Substitutions in a nanobody against the β-spectrin CH domain

The starting design was a 118-residue nanobody (VHH) set against a mostly helical surface of the calponin-homology (CH) domain of human spectrin beta chain, non-erythrocytic 1. The structures and binding effects described here, however plausible, were computed rather than measured.

Target sequence: KSAKDALLLWCQMKTAGYPNVNIHNFTTSWRDGMAFNALIHKHRPDLIDFDKLKKSNAHYNLQNAFNLAEQHLGLTKLLDPEDISVDHPDEKSIITYVVTYYHYFS

Starting nanobody: EVQLVESGGGLVQPGGSLRLSCAASGFILGLWTTSWVRQAPGKGLEWIGRIDIFDDTYYNPSLKSLVTISRDNSKNTLYLQMNSLRAEDTATYYCARTGGLTGALAYWGQGTTVTVSS

Numbering is sequential along each chain, not by an antibody scheme. In the binder's CDR1, L31 lay against target A3, L7 and Y102 and made a backbone hydrogen bond to target H103, which binder W32 also touched. In CDR2, I53 met target V99, F54 rested on target K92 and I95, and D56 formed a salt bridge with that lysine. In CDR3, L101 reached target L75. All substitutions were in the binder.

1. The first candidate carried I53F, replacing the isoleucine that touched target V99. Predicted binding was weaker, and the starting design was kept. The ring reached target A3, K4, L7 and I95 as well as V99, so lost contact did not explain the result.

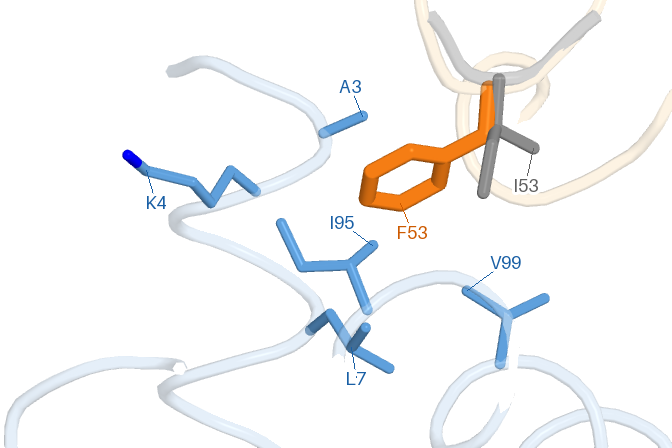
I53F beside target A3, K4, L7, I95 and V99, with the old side chain gray, the new one orange and target residues blue. Each close-up shows one of several predicted models, with close polar atoms joined by dashes; the discussion ignores those that don't recur across predictions.

2. L31V+F54Q changed the leucine lying on target A3, L7 and Y102 and the phenylalanine on target K92 and I95. Computed binding went down sharply, and no reliable pose emerged. A shorter side chain at 31 and a polar one at 54 probably both covered less nonpolar surface, but their effects could not be separated.

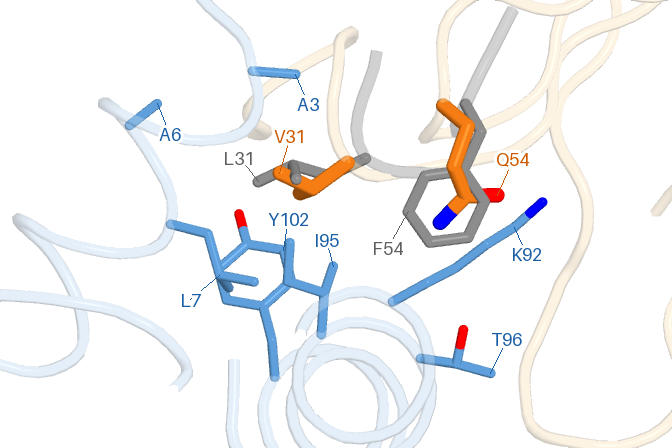
L31V+F54Q with target A3, A6, L7, K92, I95, T96 and Y102.

3. I28N+L31Q+F54W altered the same two positions, along with a CDR1 isoleucine that only grazed target A6 and Y102. The set was predicted to impair binding severely. The nanobody could not be placed with confidence, leaving it unclear whether the polar CDR1 residues, the larger CDR2 ring or both were responsible.

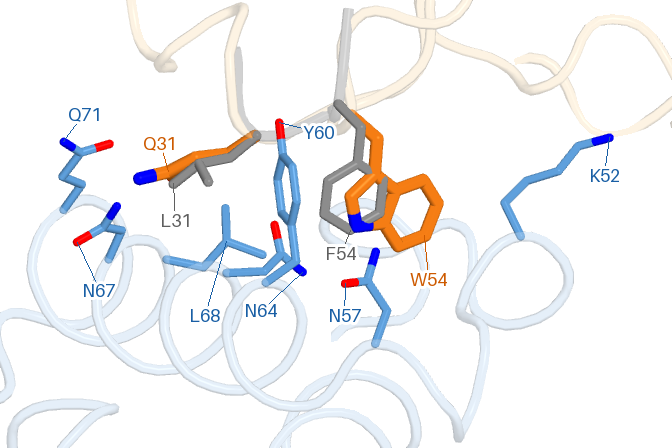
L31Q+F54W, with the old binder laid onto the new pose and target K52, N57, Y60, N64, N67, L68 and Q71 drawn.

4. L31Q alone put an amide in place of the leucine against target A3, L7 and Y102. Predicted binding was far weaker, again without a trustworthy pose. This substitution was enough by itself for a large loss, suggesting that the patch needs a hydrophobic partner. Burying an amide is costly unless new hydrogen bonds replace those it made with water.

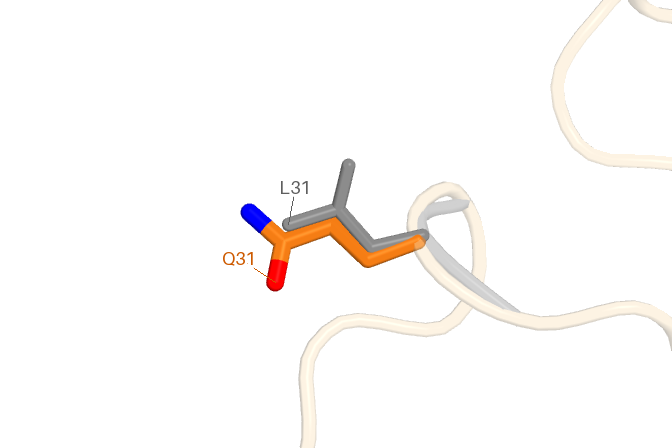
L31Q, with the old binder laid onto the new pose and no target residue close enough to draw.

5. I28V+L101I trimmed the residue skimming target A6 and Y102 and moved the branch point of the one on target L75. The pair was predicted to be harmless but no help, so the starting design remained the best design so far. Both residues kept their predecessors' contacts, and these sites appeared to tolerate small aliphatic exchanges.

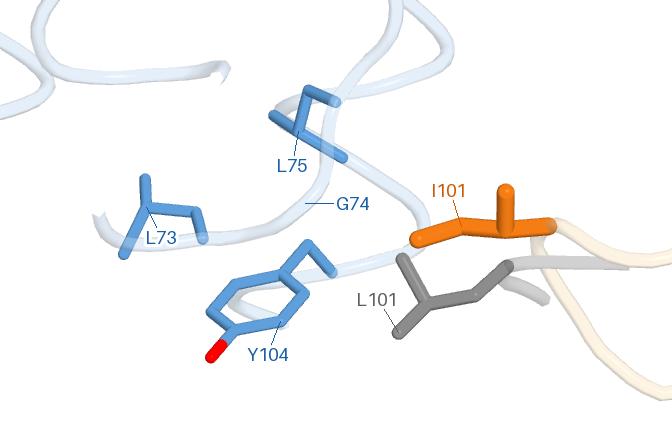
L101I near target L73, G74, L75 and Y104.

6. I53L+D55E+T98D changed the contact with target V99 and two residues, in CDR2 and CDR3, that had no lasting target partner. Computed binding probably went down, and the candidate was dropped. L53 still met V99, and both acidic residues stayed unengaged. Binder I28 settled onto target A6, and binder T102 onto target H103 and Y104, gains that offered no explanation for a decline.

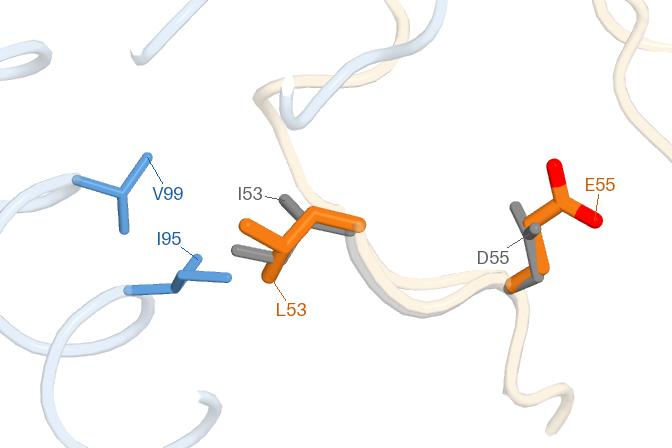
I53L+D55E with target I95 and V99.

7. G30M gave a side chain to a CDR1 glycine that had only brushed target A3. It was predicted to improve binding, and this candidate became the best design so far. The methionine lay along target K1, S2 and A3. Its flexible, nonpolar chain likely helped by covering surface at the start of the domain that glycine could not reach.

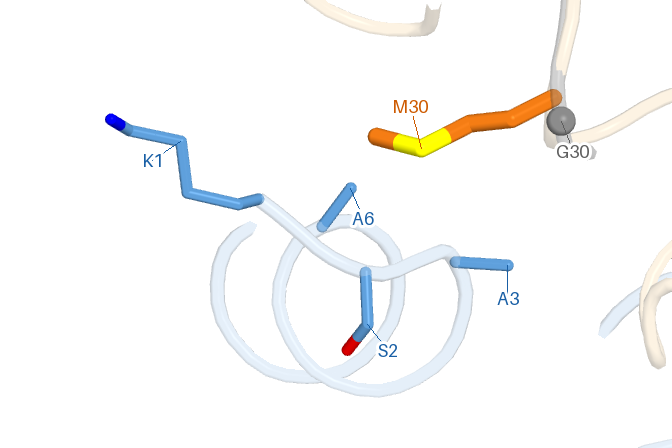
G30M beside target K1, S2, A3 and A6.

8. L101Q+A104E changed CDR3 in the design carrying M30, where L101 rested on target Y104 and binder A104 made no consistent contact. Computed binding went up, and both substitutions were carried forward. Q101 touched target L75, T76 and T100 and hydrogen-bonded to the backbone of T76, while binder E104 found no steady partner. An amide may suit this edge of the site, where target backbone is accessible, although an indirect contribution from E104 could not be excluded.

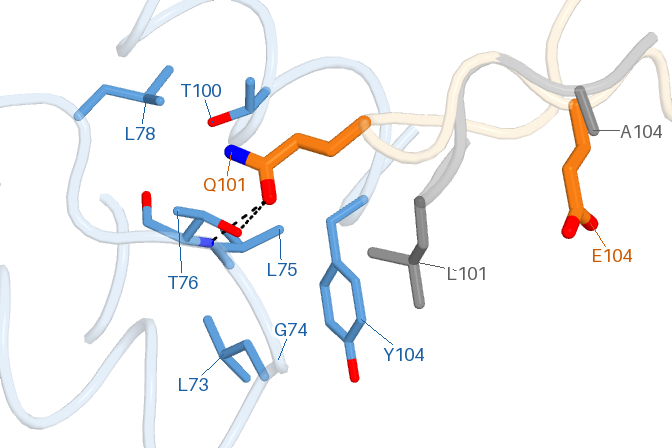
L101Q+A104E with target L73, G74, L75, T76, L78, T100 and Y104.

9. I53F+Y58N+G99D revisited the isoleucine on target V99 and changed a CDR2 tyrosine and a CDR3 glycine, neither in steady contact. Predicted binding was slightly stronger, making this the best design so far. F53 spanned target A3, L7, I95 and V99. Binder Q101 shifted to target Y104, giving up L75 and the T76 hydrogen bond, and binder M30 lost target K1. The ring may have filled a hydrophobic hollow, but I53F alone had been unfavorable in candidate 1, so the gain presumably depended on the accompanying or earlier substitutions.

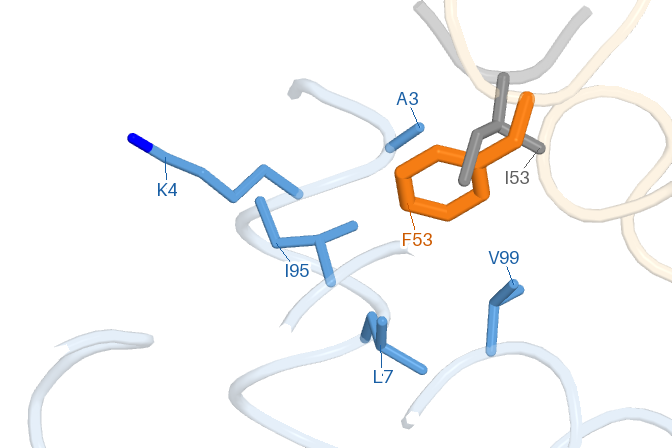
I53F among target A3, K4, L7, I95 and V99.

10. F53L+Q101L put leucines in place of the ring spanning target A3, L7, I95 and V99 and the glutamine on target Y104. The pair was expected to hurt binding and was not kept. L53 reached only V99, L101 stayed on Y104, and binder M30 regained target K1. Reduced packing at 53 was a possible cause, as was losing the amide at 101.

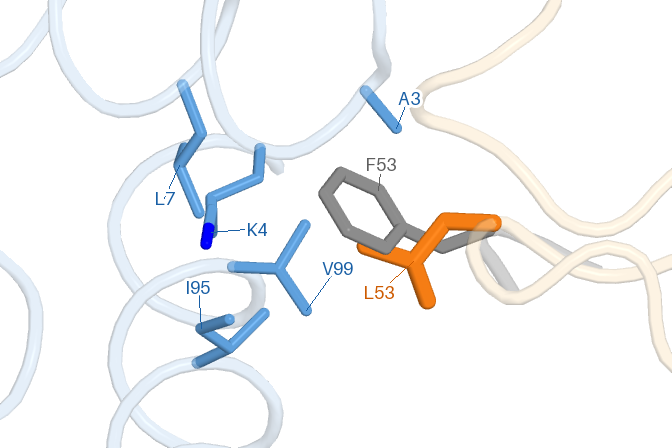
F53L with target A3, K4, L7, I95 and V99.

11. M30F+F53K replaced the methionine on target S2 and A3 and the ring on the patch around target V99. Computed binding fell steeply, with no dependable pose. Placing a charged lysine against nonpolar residues seemed the likelier problem, though a rigid ring at 30 might also have fitted poorly.

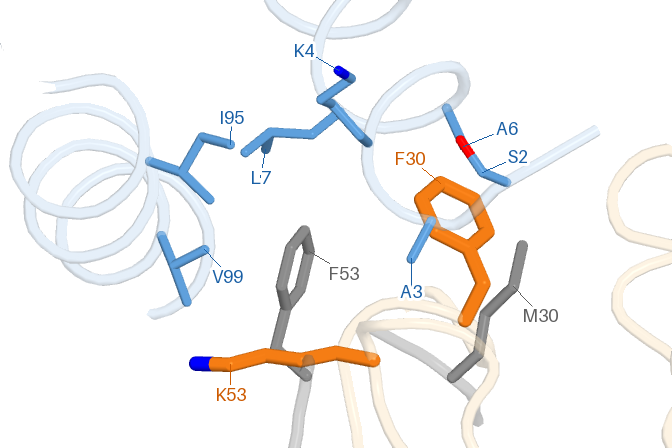
M30F+F53K with target S2, A3, K4, A6, L7, I95 and V99.

12. W32F+F54L shrank two aromatic residues, the tryptophan then lying on target Y102 and H103 and the phenylalanine on target K92 and I95. The combination was predicted to be very harmful. The pose was too uncertain for contacts to be read, but either smaller side chain could have left important surface uncovered.

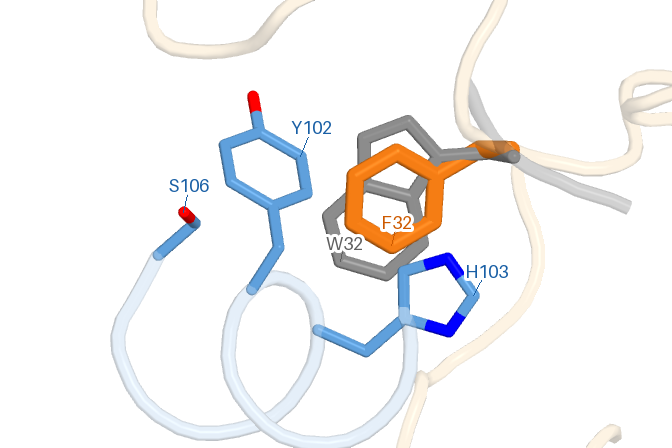
W32F near target Y102, H103 and S106.

13. W32H changed only the tryptophan on target Y102 and H103. Predicted binding was much weaker, and the nanobody had no well-defined placement. Histidine is aromatic but smaller and more polar, which suggested that these target rings need the broad face of an indole.

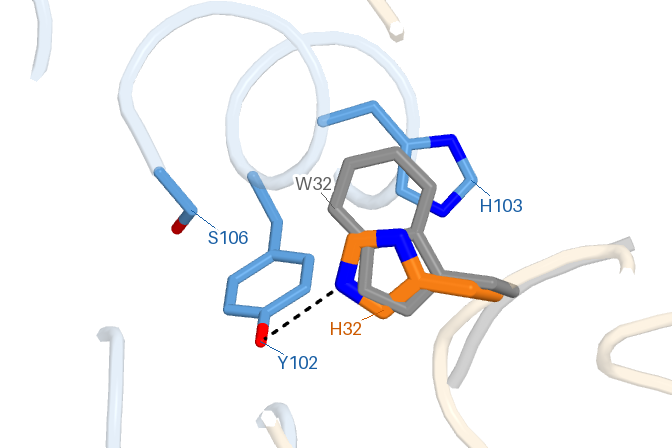
W32H near target Y102, H103 and S106.

14. Q101L alone restored the original leucine where glutamine touched target Y104. Computed binding went down, so glutamine stayed. L101 also touched Y104, and binder M30 regained target K1, so the contacts gave no clear reason, though a polar residue may suit a partly exposed site. The result supported a role for Q101 in candidate 8 and meant that the loss in candidate 10 could not be assigned to F53L.

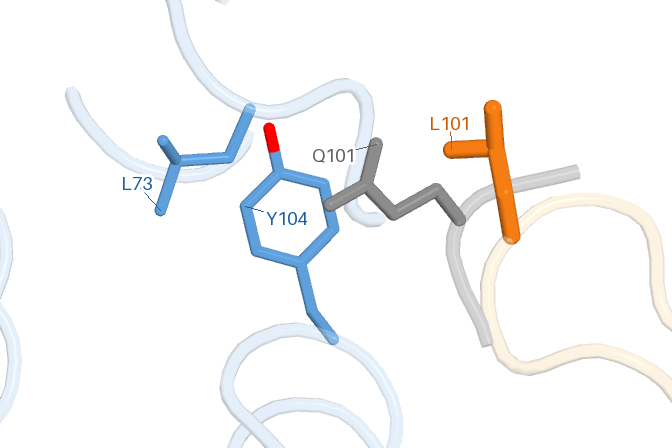
Q101L with target L73 and Y104.

15. M30G+W32F+Q101L removed the side chain on target S2 and A3, reduced the ring on target Y102 and H103, and replaced the amide on target Y104. The set was predicted to impair binding greatly. G30 scarcely reached A3, F32 kept only H103, L101 moved to H103, and binder L31 lost target A6. Binder F53 gained target K4, and binder G100 made a backbone hydrogen bond to H103. Thinner CDR1 packing, together with the leucine at 101, probably outweighed these gains.

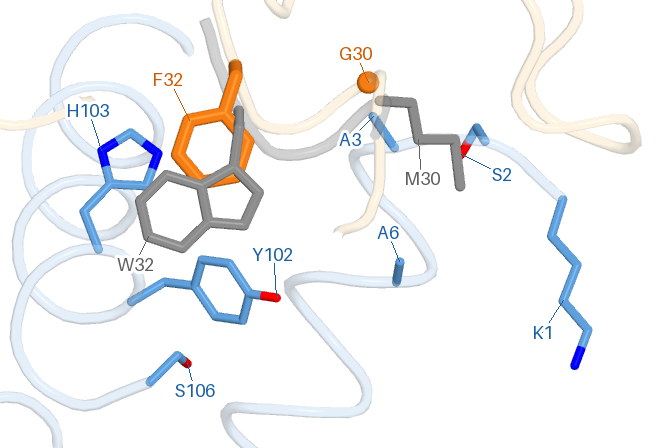
M30G+W32F with target K1, S2, A3, A6, Y102, H103 and S106.

The best design overall was candidate 9, which carried G30M+I53F+Y58N+G99D+L101Q+A104E. Its predicted binding was far stronger than that of the starting design, and its interface was modelled with confidence.

Final nanobody: EVQLVESGGGLVQPGGSLRLSCAASGFILMLWTTSWVRQAPGKGLEWIGRIDFFDDTNYNPSLKSLVTISRDNSKNTLYLQMNSLRAEDTATYYCARTDGQTGELAYWGQGTTVTVSS

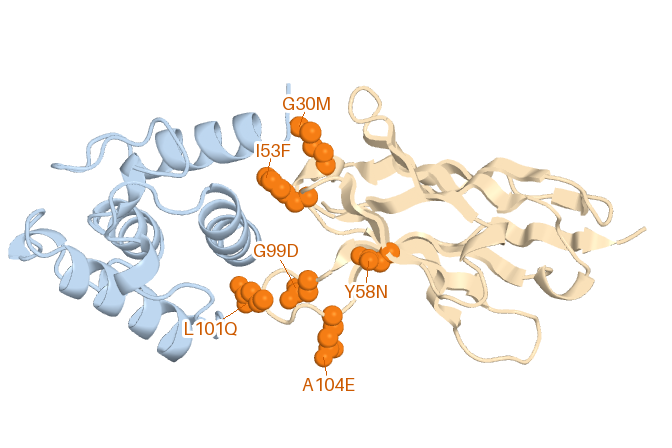
The whole final complex, with the target pale blue, the binder pale orange and side chains that differ from the start as orange spheres.

Against this target, the predictions favor a hydrophobic, partly aromatic surface built from CDR1 and CDR2. The clearest preferences are for leucine at binder position 31, on target A3, A6 and Y102 with a backbone hydrogen bond to H103, and tryptophan at 32, on target Y102 and H103. Methionine is favored over glycine at 30, beside target S2 and A3, and glutamine over leucine at 101, beside target Y104. Phenylalanines at 53 and 54 cover the region around target I95, though the first was accepted only in combination and the second was never changed alone. The predictions argue against glutamine at 31, smaller rings at 32 and, less certainly, lysine at 53 or a non-aromatic residue at 54. They also caution against assuming that added contact is a gain.